Antibody variants against the L-dopachrome isomerase of Pusillibacter faecalis

The starting design is an antibody Fv that sits across several loops and short helices of its target, L-dopachrome isomerase from Pusillibacter faecalis. All structures and outcomes here are computed, so they are plausible predictions that no experiment has checked.

Target sequence: MPHIQVNATCPIDREQEQQLIAQIGDAISLLPGMKAEYLMIRLEDDCRLFFGGTGSCAFVEIDRFGRIPEEASQALTERLSDILERVLDISRDRMYLKYTENPYWGCHGRNF

Starting design: VH: EVQLVESGGGLVKPGGSLKLSCAASGFNFLAYIFSWVRQTPEKRLEWVAMIVQILNSIYYPDSVKGRFTISRDNAKNTLYLQMSSLRSEDTAMYYCARSYIFDHPEYWGQGTLVTVSS VL: DIQMTQSPASQSASLGESVTITCLASQTIYHYLAWYQQKPGKSPQLLIYAVNYRADGVPSRFSGSGSGTKFSFKISSLQAEDFVSYYCQQDKSRPYTFGGGTKLEIK

Structure prediction before any mutation:
Amino acid sequence: MPHIQVNATCPIDREQEQQLIAQIGDAISLLPGMKAEYLMIRLEDDCRLFFGGTGSCAFVEIDRFGRIPEEASQALTERLSDILERVLDISRDRMYLKYTENPYWGCHGRNF
Amino acid sequence: EVQLVESGGGLVKPGGSLKLSCAASGFNFLAYIFSWVRQTPEKRLEWVAMIVQILNSIYYPDSVKGRFTISRDNAKNTLYLQMSSLRSEDTAMYYCARSYIFDHPEYWGQGTLVTVSS
Amino acid sequence: DIQMTQSPASQSASLGESVTITCLASQTIYHYLAWYQQKPGKSPQLLIYAVNYRADGVPSRFSGSGSGTKFSFKISSLQAEDFVSYYCQQDKSRPYTFGGGTKLEIK
């Protein structure tokens, strides 16, 4: 049960939104057993993010119930960085990606 | 100890009906995805039903859609497969299976045999 | 539907040898591939998921590789209990489909 939040300083228009949803959805397969239909995506644009230097930047949060293997996280970081660079024109040098493993995840009024 | 115990199999004539049961114990029934998978006499494995509780969704392949119905009774920790309009090609060992956070089954029951013949 | 073509259908080998079983998918399934072992008279048991992740308690002599459409399953240093049947399965797109199986026989 994954959740990905993209926080970007730039605006995200409707076409970019659709591209992000589709491409981030495909990328979640890099986490073993995760599927786009289980993924919740949150997009925040026009964020007040202050990161040294100039130009657009982003902060990406990846949350999963259970374990995230190191090699899977590396692969997903590379893919998400490519997606944001191509779709939002944000340099990969102006991004942080943070991964969180969660021991508790609620669904249908109960935890897993 | 995790257990999935199938029952309700037997001999039935073409066009008949059967209801299979799968009693689950030793785990949180509500947290899992459940499937029915059958193995034909030729040893081919075929997925025939899936209930995905997190999505509140039910799925069937075209070969059984409209004839098979998966359901659950959460109070009894029991999964069901109602089969109707049975055909000879439905003859198989029927397995109940569960998945935790993946769609592929990670635990299988022992199976219950369904034979459809005149 | 995604067709899974598993080969060989049967394979003979000796104790201590290694064997490789192949599955080909009719279209990309990315990393949505699992491998199962089935002993005679028993239900299938999961060995490998997501191409190359071993399920809990599965010995390291079992391994998987591949991506996209071509996948391999290898058993190194065959033990007596390994001479049973093996199946691949894709869980990318419904209906989820299995390979035709490989029966491994002792030589």

Numbering runs sequentially along each chain, with no antibody numbering scheme. Antibody residues carry the label VH or VL, and unlabelled residues belong to the target.

The first two VH loops rest on the target's C-terminal stretch, from Cys107 to Phe112, and the second also reaches Met1, Glu37 and Tyr38. The third VH loop lies against Phe65 and the segment from Pro32 to Tyr38. VL meets that segment too, and also touches Ser29, Pro69 and Glu71. Each variant is built on, and compared with, the best design so far, called the baseline.

1. When VH Asp103→Val is applied, binding is predicted to weaken greatly. In the baseline, this aspartate in the third VH loop forms a salt bridge with target Lys35 and a hydrogen bond with Tyr38, although it also lies near the like-charged Glu37. Valine can make neither bond, which probably explains why the variant has no reliable docked structure. The baseline stands.

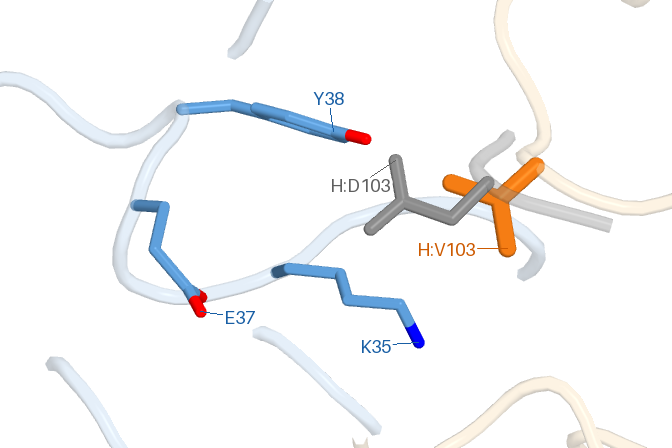
VH Asp103→Val beside target Lys35, Glu37 and Tyr38, with the old side chain in gray, the new one in orange and the target residues in blue. In every panel, a dashed line is a polar contact in that particular model; the discussion ignores those that don't recur across predictions.

2. Relative to the baseline, VH Ile54→Lys/VL Tyr53→Leu makes a far poorer predicted binder. VH Ile54 lies against target Met1, Tyr38, Cys107 and Phe112, a largely nonpolar patch that would be expected to suit a charged lysine badly. VL Tyr53 rests on Pro32 and Pro69 and hydrogen-bonds to Glu71, a bond leucine cannot make. The variant has no dependable placement, and either mutation could be responsible. Both are dropped.

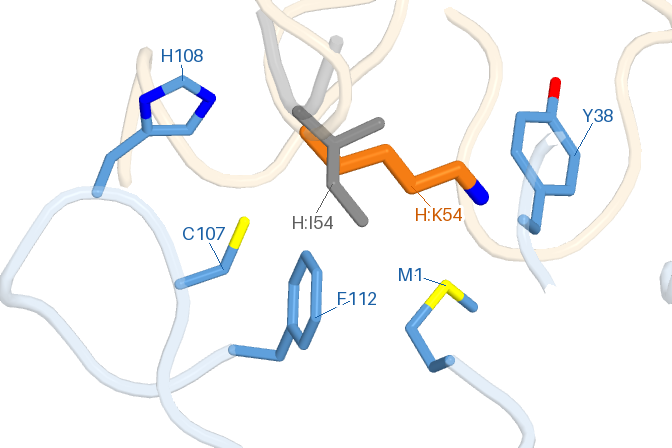
VH Ile54→Lys with target Met1, Tyr38, Cys107, His108 and Phe112.

3. For VH Leu30→Ile/VH Leu55→Ala, computed binding is much lower. VH Leu30 leans on target Arg110, while VH Leu55 covers Glu37 and Tyr38. Isoleucine moves a branch closer to the backbone and alanine removes most of a side chain, so either might loosen the fit. With the binding position now uncertain, their effects cannot be separated, and neither is kept.

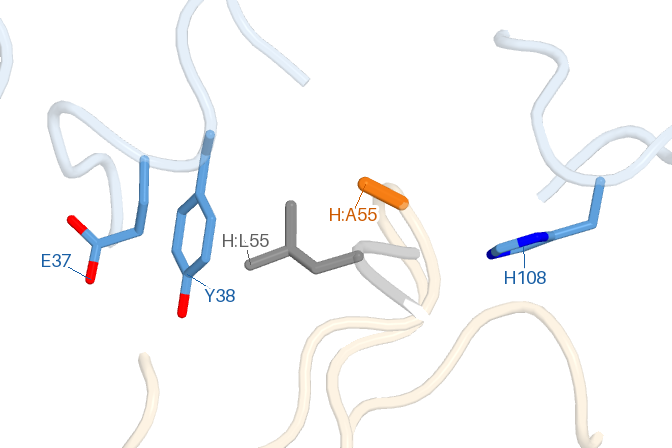
VH Leu55→Ala with target Glu37, Tyr38 and His108.

4. With VH Asp103→Asn/VL Tyr32→Thr, the hold on the target should weaken sharply. Asparagine keeps the shape of aspartate but lacks the charge that pairs with target Lys35. Threonine is probably too short to replace VL Tyr32, which lies against Ser29 and Lys35 and hydrogen-bonds to the Met34 backbone. Both mutations thus alter partners of the same lysine, and no convincing complex emerges. The baseline is unchanged.

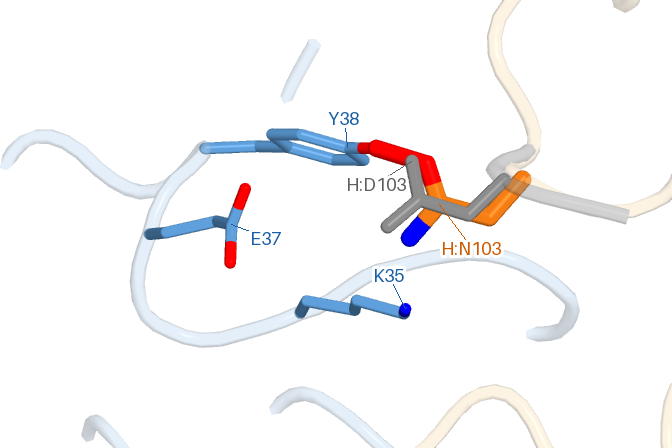
VH Asp103→Asn with target Lys35, Glu37 and Tyr38.

5. Compared with the baseline, VH Leu55→Tyr gives a much poorer binder in the model. No trustworthy structure results, but the loss belongs to this mutation alone. The ring may be too bulky for the space leucine fills against target Glu37 and Tyr38. Together with the alanine variant, this is consistent with a site that prefers a medium-sized aliphatic side chain. Leucine stays.

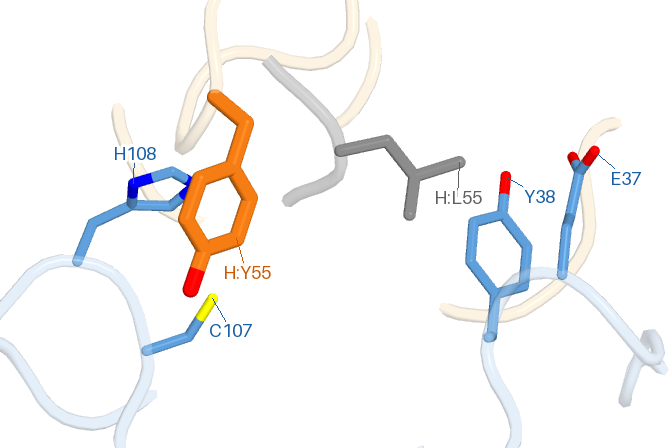
VH Leu55→Tyr, overlaid on the baseline's pose, with target Glu37, Tyr38, Cys107 and His108.

6. For VL Ala50→Gly/VL Arg94→Val, predicted binding is far lower. Glycine removes the methyl group that touches target Pro32. Valine removes a salt bridge to Glu37, along with a positive charge near Lys35. The lost pairing may outweigh any relief from repulsion, but the variant does not dock reliably and neither mutation is tested alone. Both are discarded.

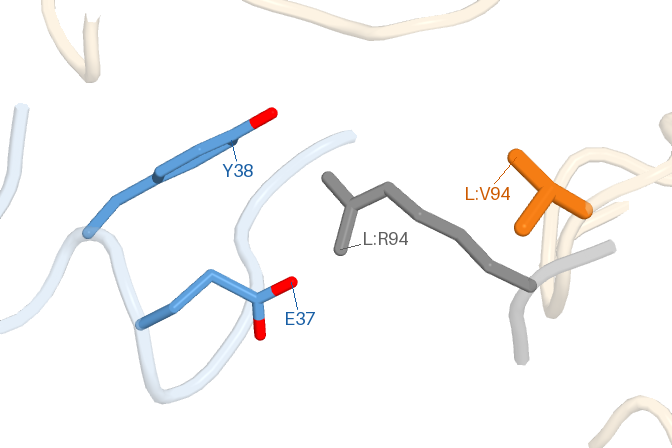
VL Arg94→Val with target Glu37 and Tyr38.

7. When VH Ala31→Trp/VL Tyr32→Ile is introduced, binding is expected to weaken severely. VH Ala31 already touches target Phe112, so there may be little room for tryptophan. Isoleucine at VL 32 has neither the ring that lies along Ser29 and Lys35 nor the hydroxyl that can reach the Met34 backbone. Either could explain the lack of a settled binding position, and the starting design remains the baseline.

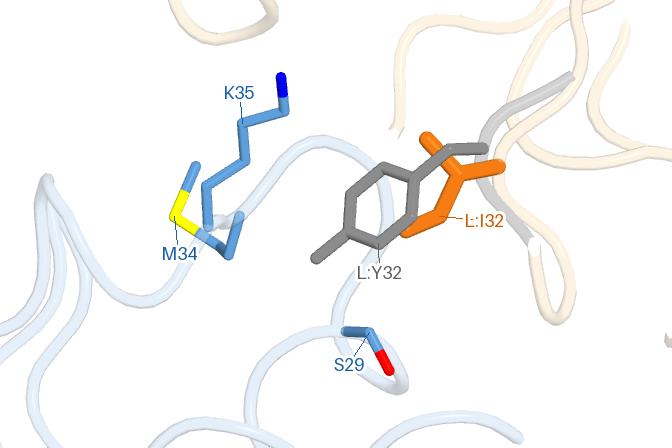
VL Tyr32→Ile, overlaid on the baseline's pose, with target Ser29, Met34 and Lys35.

8. Relative to the baseline, VH Asn28→Asp/VH Phe29→Asp makes a better predicted binder. In the first VH loop, Asn28 only grazes target Arg110 and Asn111, and Phe29 makes no consistent contact. Both new aspartates form salt bridges with Arg110, so charge pairing is the likely source of the gain, though the share of each is unknown. Elsewhere, VH Ile54 loses its backbone hydrogen bond to His108, VH Ile101 leaves Met34, and VH Phe102 leaves Pro32. This variant becomes the baseline.

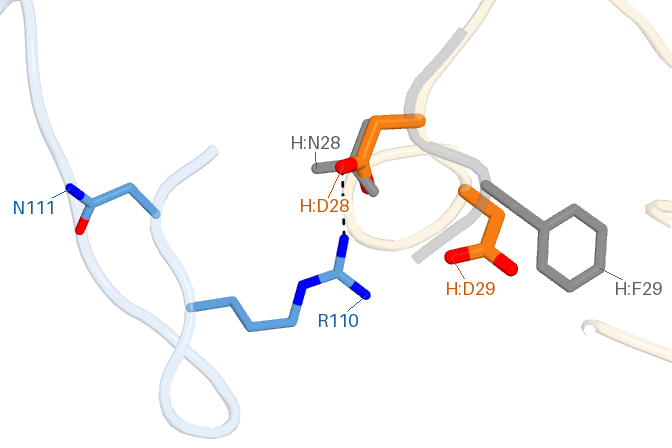
VH Asn28→Asp/VH Phe29→Asp with target Arg110 and Asn111.

9. For VH Tyr100→Thr, modelled binding is about steady. The tyrosine lies against target Phe65, whereas the smaller threonine scarcely reaches it. That aromatic contact apparently contributes little. With no clear gain, tyrosine is retained.

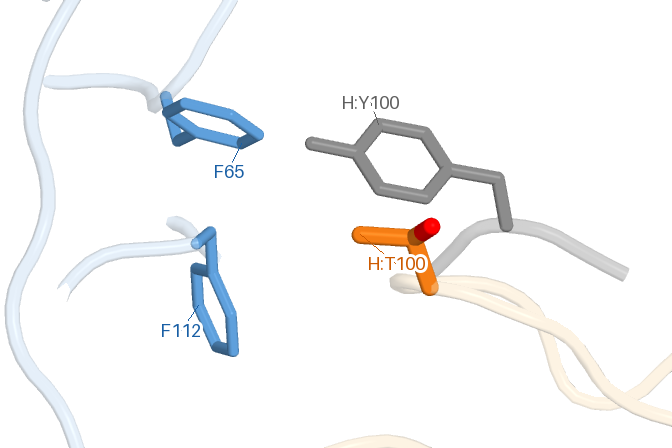
VH Tyr100→Thr with target Phe65 and Phe112.

10. When VL Tyr32→Arg is applied, binding should weaken greatly. Arginine preserves the hydrogen bond to the target's Met34 backbone and still lies against Lys35. However, it gives up the packing on Ser29 and Met34 and brings a positive charge close to the lysine. Several VH contacts around Cys107 and His108 also rearrange. Lost packing and repulsion probably both count, and the hydrogen bond alone does not seem sufficient. The mutation is rejected.

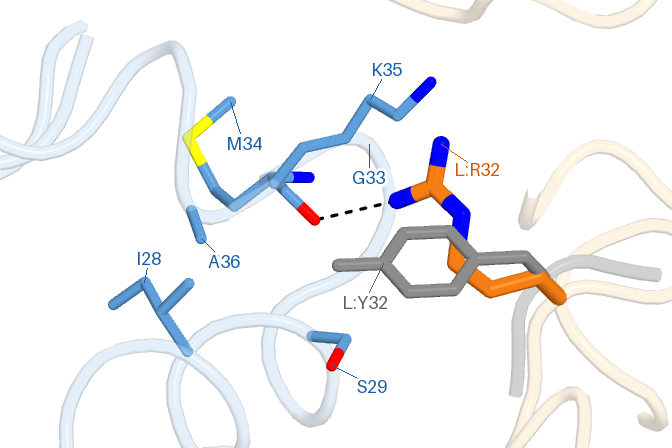
VL Tyr32→Arg with target Ser29, Gly33, Met34 and Lys35.

11. Against the baseline, VH Asp103→Ser/VL Tyr32→Asp yields a poorer predicted binder. The serine only brushes target Lys35 and Tyr38, and the new aspartate only brushes Ser29 and Lys35, forming no replacement salt bridge. VL Tyr96 also loses its hydrogen bond to Lys35. A negative charge near this lysine apparently needs the proper reach and direction. The contacts do not explain why the loss is milder than in earlier variants at these positions. Neither mutation is kept.

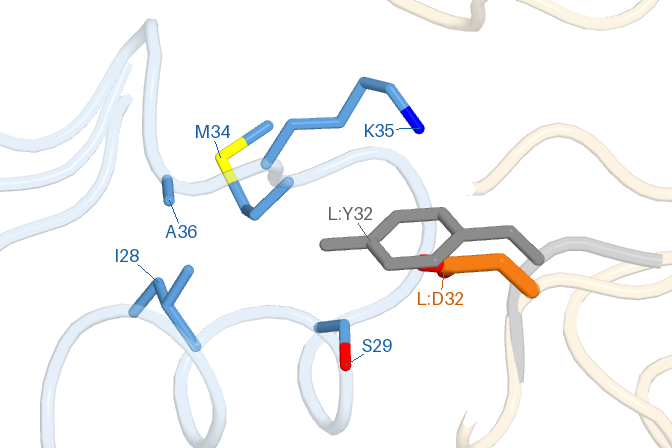
VL Tyr32→Asp with target Ser29, Met34 and Lys35.

12. For VH Tyr100→Asp, computed binding stays roughly level. Aspartate gives up the contact with target Phe65 and makes only glancing contact with Met1 and Phe112. As with threonine, losing the ring costs little, which suggests a tolerant position. The baseline keeps its tyrosine.

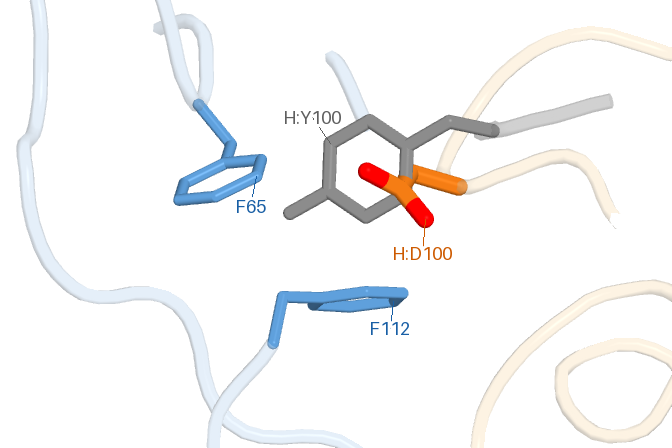
VH Tyr100→Asp with target Phe65 and Phe112.

13. With VH Phe102→Ser, binding is expected to persist largely unchanged. In the baseline the ring rests on target Gly33 and Met34, while serine just skims Gly33. VH Asp103 stops packing against Tyr38, but VH Ile101 regains Met34, VH Ile54 regains its bond to His108, and VH Leu30 reaches Cys107. These shifts may offset the missing ring. The mutation is not carried forward.

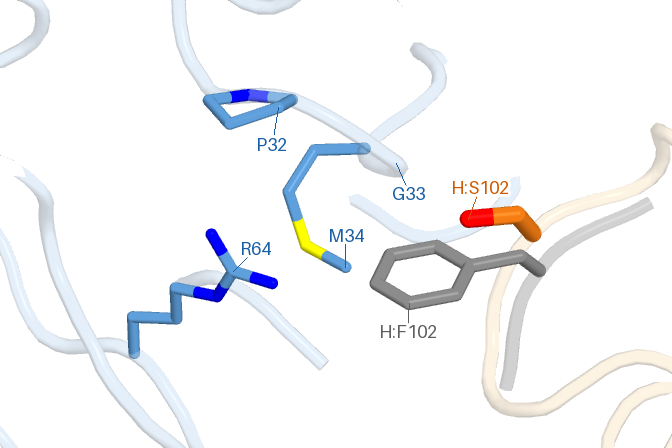
VH Phe102→Ser with target Pro32, Gly33, Met34 and Arg64.

14. Relative to the baseline, VH Gln53→Leu makes a better binder in the model. Both residues contact the target only through a backbone hydrogen bond to His108, so the side chain's own contacts do not explain the gain. Elsewhere, VH Ile54 recovers its backbone bond to His108, VL His31 hydrogen-bonds to Ser29 and packs against Leu30, and VH Phe102 leaves Met34. The leucine may act indirectly, by adjusting how the antibody sits. It joins the baseline.

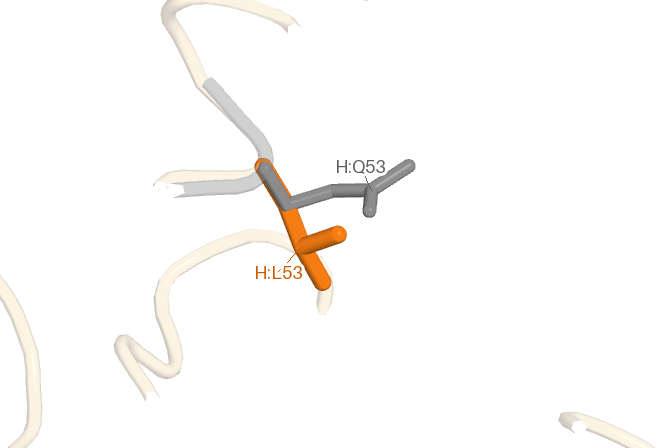
VH Gln53→Leu, with no target residue near enough to be drawn.

15. For VH Ile54→Trp/VH Asn56→Asp, predicted binding is higher. Tryptophan keeps the contacts with target Met1, Tyr38 and Phe112 and adds Cys107, which isoleucine no longer reaches in this baseline. VH 56 only grazes His108 as either residue. The backbone bonds from VH 53 and VH 54 to His108 are lost, as are the contacts of VH Val52 with Tyr38 and VH Leu55 with Glu37. Fuller coverage of the nonpolar patch is a plausible explanation, but no variant separates the two mutations. Both are kept.

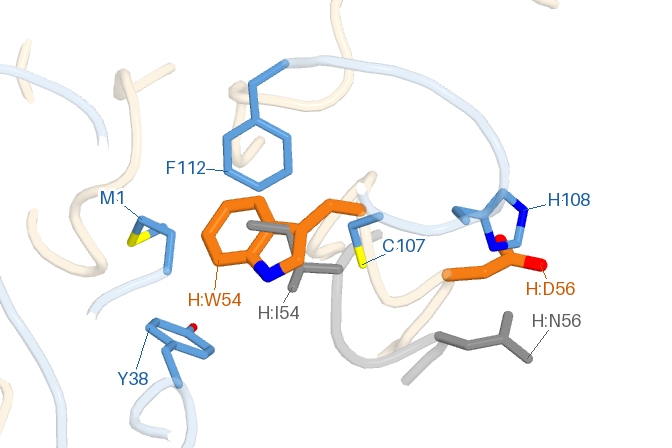
VH Ile54→Trp/VH Asn56→Asp with target Met1, Tyr38, Cys107, His108 and Phe112.

The best design overall is variant 15, which carries VH Asn28→Asp/Phe29→Asp/Gln53→Leu/Ile54→Trp/Asn56→Asp and an unchanged VL. It is predicted to bind far better than the starting design, with moderate confidence in the modelled interface.

Final design: VH: EVQLVESGGGLVKPGGSLKLSCAASGFDDLAYIFSWVRQTPEKRLEWVAMIVLWLDSIYYPDSVKGRFTISRDNAKNTLYLQMSSLRSEDTAMYYCARSYIFDHPEYWGQGTLVTVSS VL: DIQMTQSPASQSASLGESVTITCLASQTIYHYLAWYQQKPGKSPQLLIYAVNYRADGVPSRFSGSGSGTKFSFKISSLQAEDFVSYYCQQDKSRPYTFGGGTKLEIK

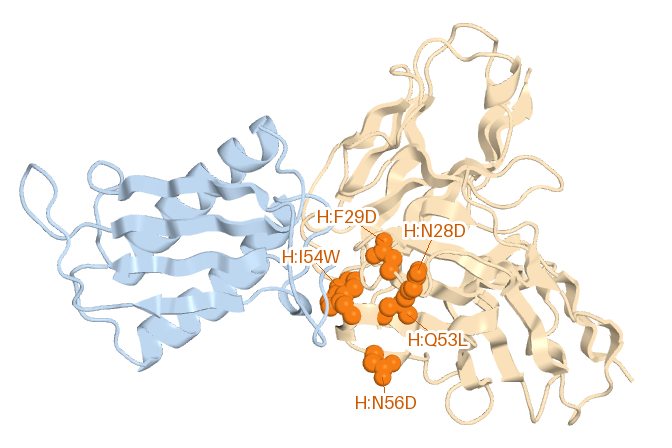
The whole final complex, with the target in pale blue, the antibody in pale orange and the side chains that differ from the start as orange spheres.

The predictions favor a binder that surrounds target Lys35 and its neighbours with well-placed partners. The clearest cases are aspartate at VH 103, pairing with Lys35 and bonding to Tyr38, and tyrosine at VL 32, lying along Ser29, Met34 and Lys35. VL Asp91 and VL Tyr96 also bond to the lysine, and VL Arg94 pairs with Glu37, though none of these is tested alone.

On the VH side, the predictions favor a large nonpolar side chain at VH 54 against Met1, Tyr38, Cys107 and Phe112, with leucine at VH 53 and VH 55. They also favor acidic residues at VH 28 and VH 29 near Arg110, although the final model shows a backbone hydrogen bond from VH Asp28 in place of the earlier salt bridges. VH 100 and VH 102 tolerate smaller polar residues, without benefit.

The changes to avoid are removing the charge at VH 103, replacing the tyrosine at VL 32, especially with a positive residue, and putting a bulky ring at VH 55. Lysine at VH 54 and tryptophan at VH 31 also look unfavorable, but that evidence comes only from paired mutations.